# Antibody Fv design against an Acinetobacter baumannii FimD/PapC C-terminal domain-containing protein

Target sequence: MPTKNAVVKVKFDVVNGQNILASLKTADQQPLTLGAVIYNADKKNIGLVGLDGSAYITGAKPQETLVAKWGDDASEQCHFTLPALQPVNNGYAEAELNCVQ

Starting Fv, with each chain numbered sequentially: VH: QVQLKQSGAELVRPGASVKLSCKASGYTFTGYTINWLKKRPGQGLEWIARINLRDGRIYYNENFKDKATLTAEKSSSNVYMQLSSLTSEDSAVYFCARLPSFYYPSNEFVMDVWGTGTTVTVSS VL: DIVMTQSQKFMSTSGGDRVSITCKTSQNVGKYVAWFQQKPGQSPKLLIYSASNRHTGVSDRFTGSGSGTEFIFTISYAQSEDLADYFCHQTLQRPRTFGAGTKLELK

Folding the sequences together gives this model.
């Protein structure tokens, strides 16, 4: 299934590390800032927040804690923890997640 | 050993400039910003500016925008702060301190390592 | 700018007593407050981060509490090595701001 922000076919075969279409929101239920970058624990860029808080995240581990970052201050970052996700028929998981500070 | 080594004390005249250094060692500096702070007796610490060593971005406190200039040598893990047009109000101890640039809940998101400080004395 | 206010400039101890220092912020900073100890001629030493978490190696005599706009730092059994300046710091946003400090002295 195509998404607004992602081309997913090349990643459908990655079993260790999930591809996720996330809808990220702040604690006050606003979409996360356009252009925020998603980092894993190794500080590797694995996604980008597009319109309406949507992000296509590649190569994520189950239950991994990720950082969305648009600056270096605490007010310019948040984190979220992936659930134990299973791929849907199209090879990526979908999640609506709160990004907390 | 994680440490920030600062350059030695400076005795300078009013109107001059001085360049202070802060050398990082013992850690991967691109995961941190380097912050500069001013301490005068009887006053709280004042944040001057920071530099992100990963992307080179610098932010200045508005109160120091015309006083301080930050530069860095990434290859040697050195950060420099030049203070210009010195007056007696610039006499202080200046610290550098690292702050993680990534907020993870399992990590301490705080200035945990500070340099030893550089005393600048401005006298006629 | 977020103003950090420590209303007590000086606190006295005769040793063995409980000392509490209050820090108020001009706006909500959540849990993003740290507490530092500084002795003359030394760099600040981190004691408490995220309002209540002790930095590694810090004595459990030091505690922090609070959230939002009011924070308290407590020494549960003051000792002579605790004579120092103590200041709060907000870690939420720039410009990074600090309390003016509270000096702990002998009576």
């Amino acid at each position: 299934m195509p998404t607004k922000n992602a081309v997913v076919k090349v990643k459908f075969d990655v079993v260790n590390g999930q591809n996720i279409l996330a809808s990220l929101k702040t604690a006050d239920q606003q979409p996360l800032t356009l252009g925020a970058v998603i980092y894993n624990a190794d500080k590797k860029n694995i996604g980008l927040v597009g319109l309406d808080g949507s992000a296509y995240i590649t190569g994520a581990k189950p239950q991994e804690t990720l950082v969305a970052k648009w600056g270096d201050d605490a007010s310019e970052q948040c984190h979220f923890t992936l659930p134990a996700l299973q791929p849907v028929n199209n090879g990526y998981a979908e999640a609506e997640l709160n990004c907390v500070q | 050993q994680v440490q920030l080594k600062q350059s030695g004390a400076e005795l300078v005249r009013p109107g001059a400039s001085v360049k202070l250094s802060c050398k990082a060692s013992g850690y991967t500096f691109t995961g941190y910003t380097i912050n500069w702070l001013k301490k005068r007796p009887g006053q709280g610490l004042e944040w001057i500016a920071r530099i992100n060593l990963r992307d080179g971005r610098i932010y200045y406190n508005e109160n120091f925008k015309d006083k301080a200039t930050l530069t860095a040598e990434k290859s040697s893990s050195n950060v420099y702060m030049q203070l210009s047009s010195l007056t007696s109000e610039d006499s202080a101890v200046y610290f550098c301190a690292r702050l993680p640039s990534f907020y993870y809940p399992s990590n301490e998101f705080v200035m945990d390592v500070w340099g030893t400080g550089t005393t600048v004395t401005v006298s006629s | 700018d977020i103003v950090m206010t420590q209303s007590q400039k000086f606190m006295s101890t005769s040793g063995g007593d409980r000392v509490s220092i209050t820090c108020k912020t001009s706006q909500n900073v959540g849990k993003y407050v740290a507490w530092f100890q500084q002795k003359p001629g030394q760099s600040p030493k981190l004691l408490i981060y995220s309002a209540s978490n002790r930095h590694t190696g810090v004595s459990d005599r030091f505690t922090g509490s609070g959230s939002g706009t009011e924070f308290i730092f407590t020494i549960s059994y003051a000792q002579s090595e605790d004579l120092a300046d103590y200041f709060c710091h907000q870690t939420l946003q720039r410009p990074r701001t600090f309390g003016a400090g509270t000096k702990l002295e002998l009576k």

All structures and binding effects described here were computed, and none was measured.

## 1. VH N52D + R54K + S101Y + F109N

VH N52 hydrogen-bonded to target D72, and VH R54 grazed target Y39 and K43. VH S101 made backbone hydrogen bonds with target K69 and Q77, while VH F109 lay against target D73 and A74. With these substitutions in place, the binder was predicted to fall far below the starting design. No reliable pose emerged, so the loss could not be traced to any one change.

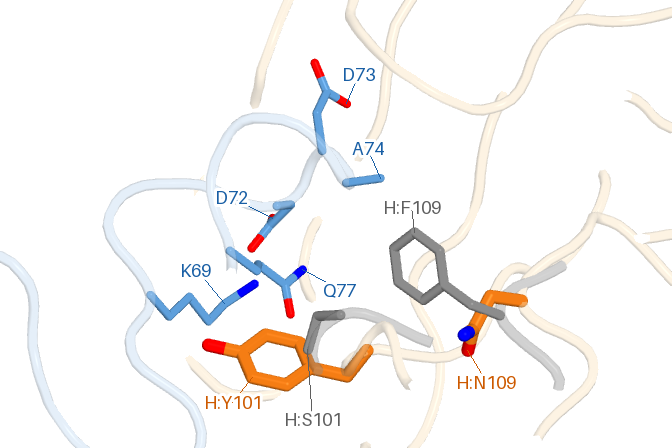
VH S101Y and F109N near target K69, D72, D73, A74 and Q77, with old side chains gray, new ones orange and target residues blue. Only one of the repeated predictions is pictured each time, with dashes for its possible hydrogen bonds; the discussion ignores those that don't recur across predictions.

## 2. VL L92P

VL L92, in CDR-L3, rested on target A74 and S75 and paired its backbone with both. Introducing proline was expected to weaken binding. Only a backbone hydrogen bond to S75 survived at this position, and VL R94 lost its backbone bond to target D73. Proline lacks an amide hydrogen and restricts the main chain, which probably disrupted the pairing between the loops.

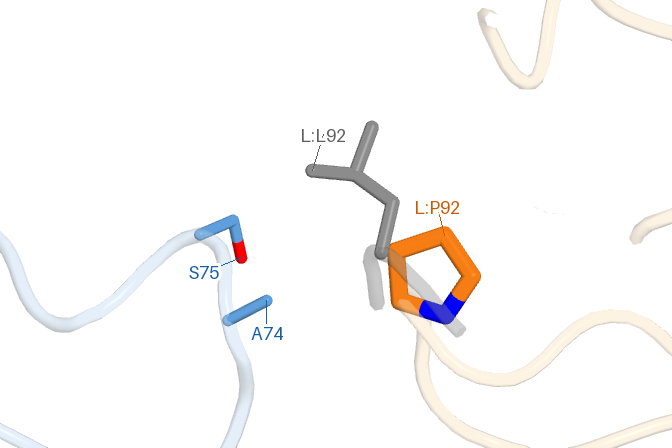
VL L92P beside target A74 and S75.

## 3. VH S101Y

This mutant isolated the substitution at VH S101, the CDR-H3 residue with backbone bonds to target K69 and Q77. Predicted affinity dropped sharply, and again no dependable pose was found. The bulky, rigid ring may not have fitted the starting arrangement. This substitution alone could account for the first mutant's result, though its companions there remained untested individually.

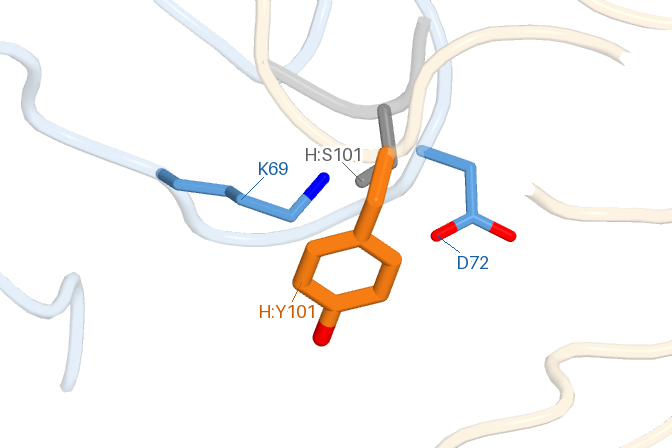
VH S101Y with target K69 and D72.

## 4. VL R94H

VL R94 formed salt bridges with target D73 and E76, and also met D73 through packing and a backbone hydrogen bond. The computed effect of histidine on binding was about neutral. Both salt bridges disappeared, but VL H94 kept the other D73 contacts and added a hydrogen bond to it, which may have compensated. Arginine stayed in the running best.

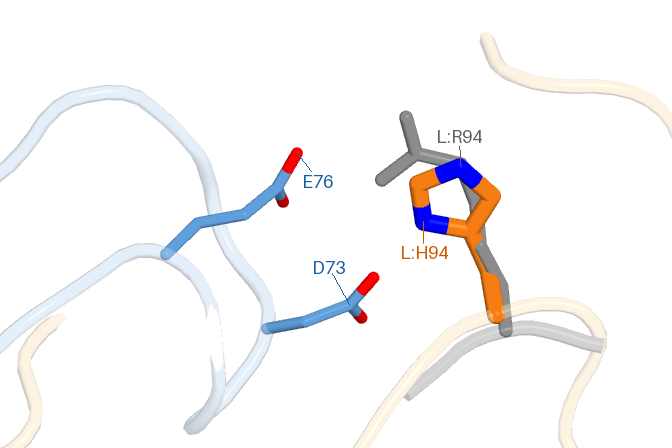
VL R94H with target D73 and E76.

## 5. VL L92F

Here a larger hydrophobic side chain replaced the leucine that lay along target A74 and S75. The substitution was predicted to impair binding. VL F92 still touched both residues, but the backbone bond with A74 passed to VL T91, and the VH R50 salt bridge moved from target D73 to D72. The ring seemed to disturb how the neighboring residues met the target loop.

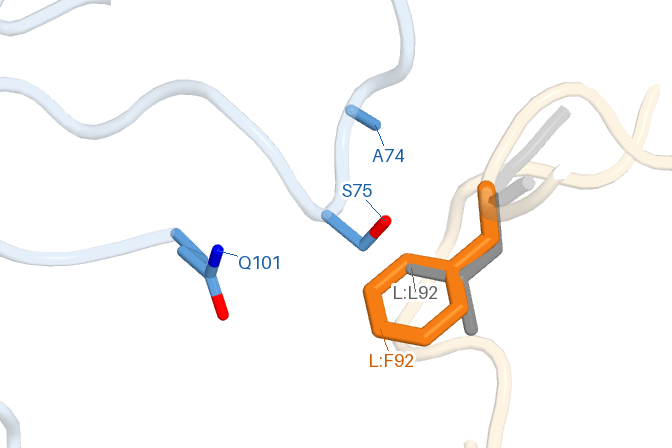
VL L92F near target A74, S75 and Q101.

## 6. VH Y104F

VH Y104, in CDR-H3, sat against target N40, A41 and V67 and hydrogen-bonded to the N40 backbone. With phenylalanine in place, the binder was predicted to outperform the starting design, and it became the running best. The hydrogen bond was gone, but the ring kept its packing and also reached target L66. Removing the hydroxyl probably let it settle more fully onto this largely nonpolar patch.

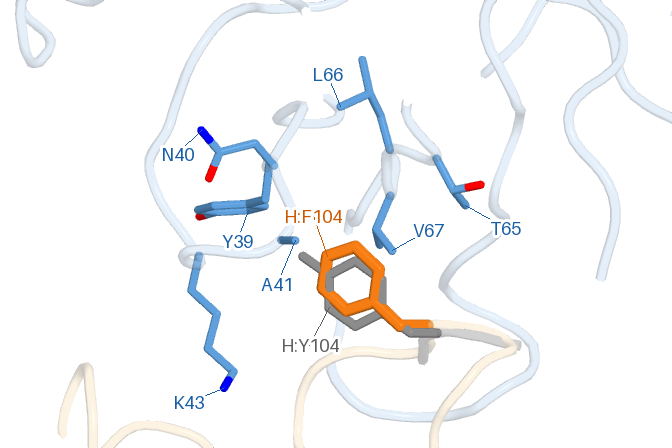
VH Y104F among target Y39, N40, A41, K43, T65, L66 and V67.

## 7. VH P105R

The next residue, VH P105, leaned on target T65 and H79. Arginine here was expected to make binding weaker than in the running best. It found no lasting partner, VH Y103 lost its packing on H79, and VH R54 lost a hydrogen bond to the target K43 backbone. Proline likely supplied both a compact contact and a constraint on the shape of CDR-H3.

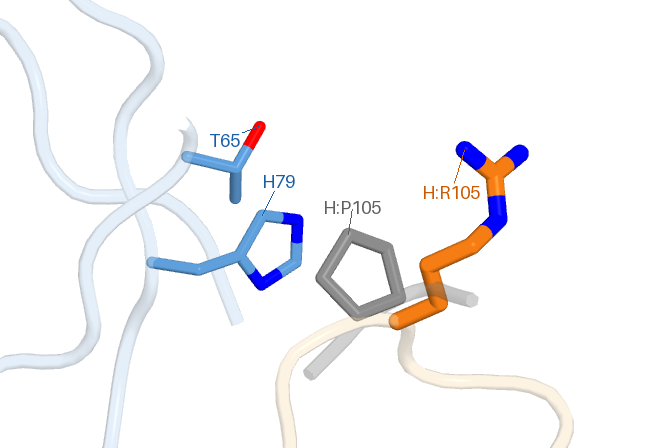
VH P105R with target T65 and H79.

## 8. VH F104L

Leucine replaced the ring that covered target N40, A41, L66 and V67. Modelled affinity worsened. VH L104 reached only V67, suggesting that hydrophobicity alone was insufficient and that the patch favored a broad, flat side chain.

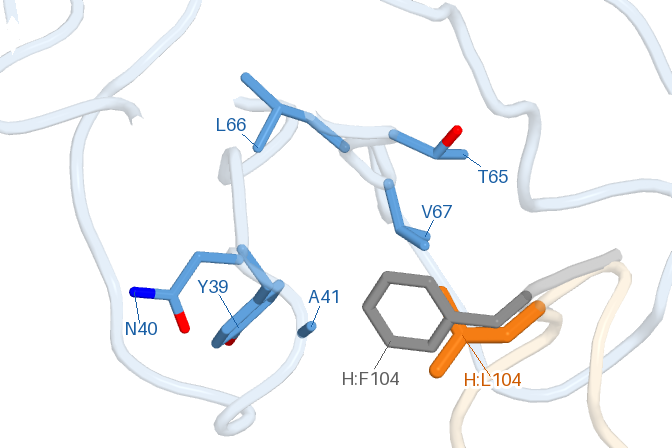
VH F104L among target Y39, N40, A41, T65, L66 and V67.

## 9. VH R54N + Y103L + F104L + VL Q93H

VH R54 hydrogen-bonded to the target K43 backbone, VH Y103 lay on target Q77, H79 and Q101, and VH F104 covered the patch around target V67. VL Q93 only brushed target D73 and S75. The predicted effect of the four substitutions was detrimental.

VH N54 made no stable contact, VH L103 traded H79 for target A74, and VH L104 again touched only V67. VL H93 gained a hydrogen bond to S75. Since F104L had been unfavorable alone, it probably contributed, and the other effects could not be separated.

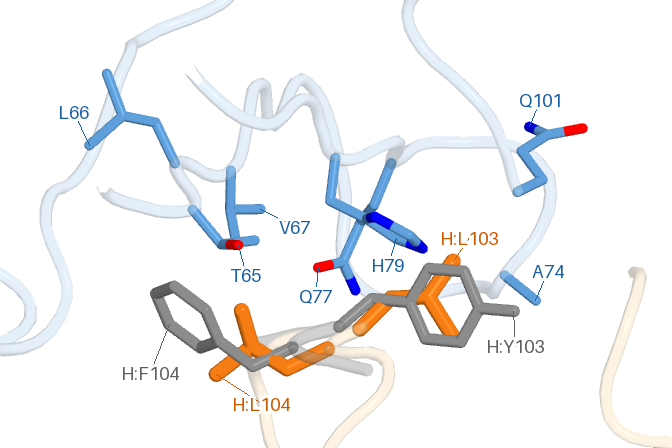
VH Y103L and F104L with target T65, L66, V67, A74, Q77, H79 and Q101.

## 10. VH P105F

This mutant put an aromatic ring where proline met target T65 and H79. The change was computed to impair binding. VH F105 scarcely reached H79, and although VH F104 gained a backbone bond to that residue, VH T33 and N52 both lost hold of target D72. As with arginine, losing proline may have altered the loop, here with consequences across the interface.

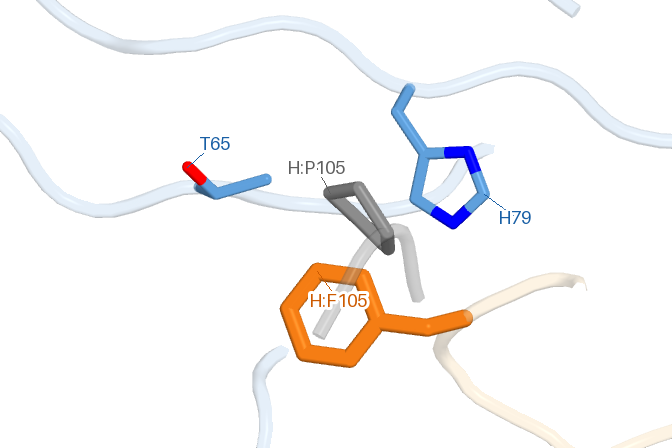
VH P105F with target T65 and H79.

## 11. VH F102P

VH F102 packed against target Y39, K43 and K69. With proline there, the binder was predicted to outperform the running best, and the substitution was carried forward alongside Y104F.

The pose shifted. VH P102 made a backbone hydrogen bond to Y39 and lay against target K69, W70 and G71, while VH Y103 reached target V37. Contact with target D72 passed from VH T33 and N52 to VH R50 and L99. A smaller, stiffer residue may have let CDR-H3 seat itself more favorably.

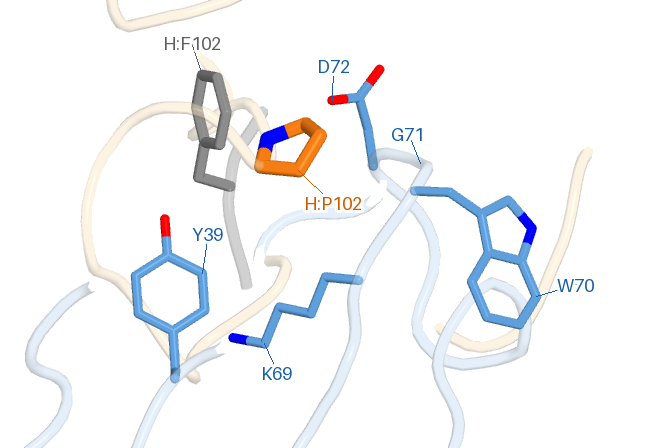
VH F102P with target Y39, K69, W70, G71 and D72, the old binder overlaid on the new pose.

## 12. VL T91D

VL T91 met the target through a backbone-to-backbone hydrogen bond with A74. Adding aspartate was expected to weaken binding. That bond persisted, so the contacts did not explain the decline. One possibility was the cost of an unpaired negative charge facing an acidic target loop.

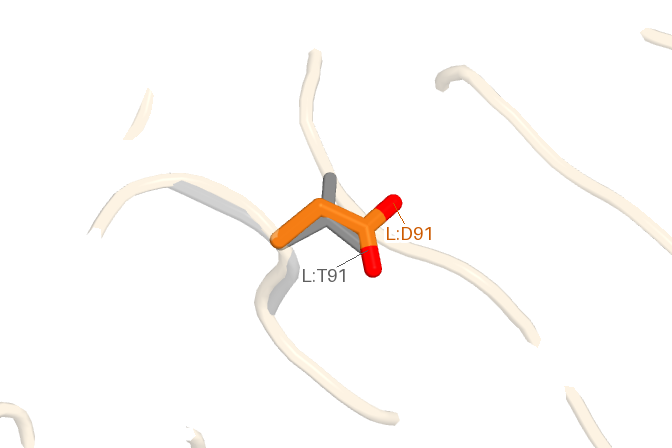
VL T91D, with no target residue near enough to be drawn.

## 13. VL Q93S

VL Q93 lay at the fringe of target D73 and S75. With serine, predicted affinity was roughly maintained, and the running best was unchanged. The contact stayed marginal, while VH P105 gained packing on target Y39. The glutamine side chain apparently contributed little.

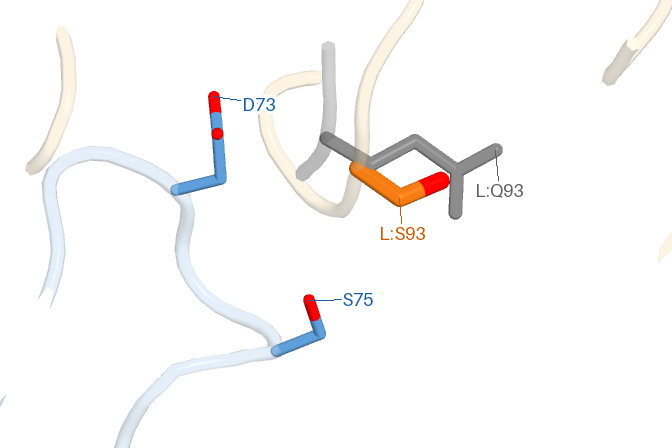
VL Q93S beside target D73 and S75.

## 14. VH R50Y + P105T + N107D + VL R96Y

VH R50 and VL R96 each formed a salt bridge with target D73 and also contacted target D72. VH P105 now only skimmed target Y39 and K43, as VH N107 did target K69. The modelled effect of this combination was strongly detrimental.

In a shifted pose, VH Y50 hydrogen-bonded to D72 and VL Y96 to D73, while VH T105 and D107 had no steady partners. VH P102 lost its contacts with target Y39 and W70. Removing both positive charges from around D73 was a plausible cause, but the accompanying loss of proline prevented a firm attribution.

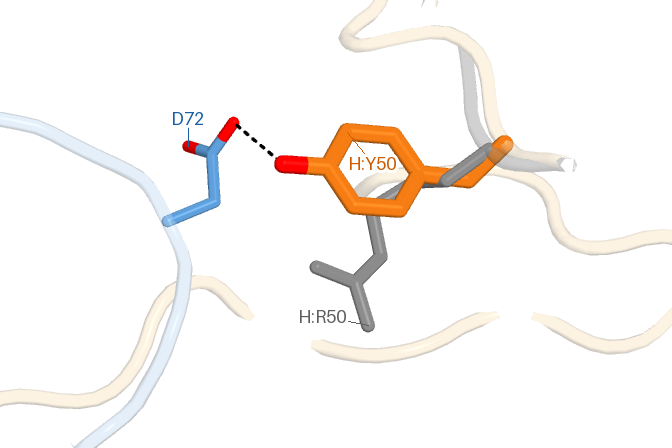
VH R50Y with target D72, the old binder overlaid on the new pose.

## 15. VH R50K + S101L + N107D + V110A

VH R50 bridged to target D73 and rested on D72. VH S101 and N107 lightly touched target D72 and K69, respectively, and VH V110 had no regular contact. Together, the substitutions were predicted to improve binding, and all four entered the running best.

The pose moved again. VH K50 kept the D73 salt bridge, VH L101 packed on D72, and VH D107 formed a salt bridge with target K43, while VH A110 remained uninvolved. VH N52 regained its hydrogen bond to D72, and the backbone bond of VH P102 switched from target Y39 to K69.

Preserving one charge pair while adding another may have helped, but no substitution was tested alone. N107D had also appeared in the previous mutant without finding a partner. Leucine may have been accommodated at VH 101, unlike tyrosine, because of its shape or the altered pose.

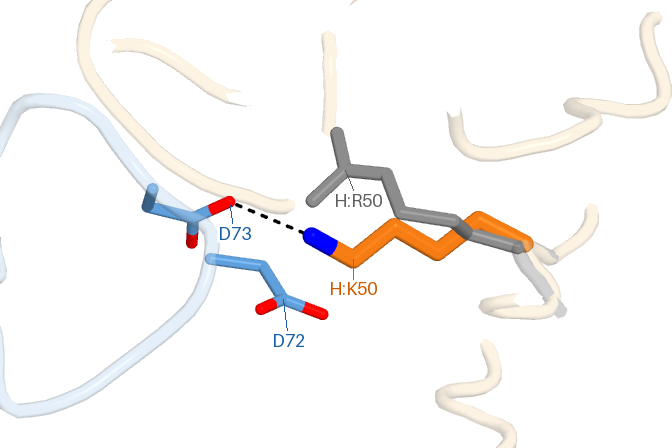
VH R50K with target D72 and D73, the old binder overlaid on the new pose.

## 16. VL Q93S

Serine was tried again on the new background, where VL Q93 still only grazed target D73 and S75. With it in place, the binder was predicted to roughly match the running best. VL S93 stayed peripheral, and a backbone bond gained between VL L92 and S75 brought no clear benefit. Glutamine was retained.

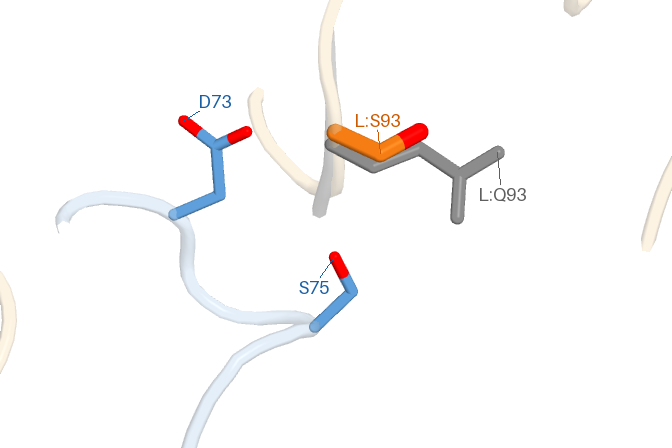
VL Q93S with target D73 and S75.

## Final design and what the target favored

The best design overall was mutant 15, carrying VH R50K + S101L + F102P + Y104F + N107D + V110A with VL unchanged. It had a confidently modelled interface and was predicted to bind far better than the starting Fv.

Final sequence: VH: QVQLKQSGAELVRPGASVKLSCKASGYTFTGYTINWLKKRPGQGLEWIAKINLRDGRIYYNENFKDKATLTAEKSSSNVYMQLSSLTSEDSAVYFCARLPLPYFPSDEFAMDVWGTGTTVTVSS VL: DIVMTQSQKFMSTSGGDRVSITCKTSQNVGKYVAWFQQKPGQSPKLLIYSASNRHTGVSDRFTGSGSGTEFIFTISYAQSEDLADYFCHQTLQRPRTFGAGTKLELK

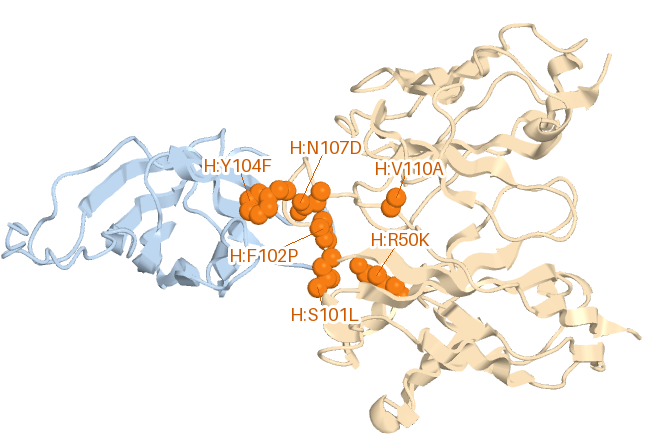
The final complex, with the target pale blue, the binder pale orange and side chains that differ from the start as orange spheres.

At the target's acidic D72–E76 loop, the predictions favored positive charges at VH 50 and VL 96, both paired with D73. VL R94 also bridged to D73 and E76, although histidine served about equally. VH N52 and L101 met D72, VH F109 and VL Y32 covered A74, and leucine was the preferred residue at VL 92 for pairing with A74 and S75. VL 93 accepted either glutamine or serine.

On the neighboring strands and loop, the predictions favored an aromatic, constrained CDR-H3. Phenylalanine at VH 104 spanned target N40, A41, T65–V67 and H79, while VH Y103 packed on target Y39, K43, V67 and K69 and made backbone bonds to Q77 and H79. Prolines at VH 102 and 105 flanked the pair, and VH D107 complemented target K43 in the final pose.

The predictions argued against tyrosine at VH 101 in the starting pose, leucine or a return to tyrosine at VH 104, replacing VH P105, aspartate at VL 91, and proline or phenylalanine at VL 92. Less directly, they also discouraged removing the positive charges at VH 50 and VL 96 together.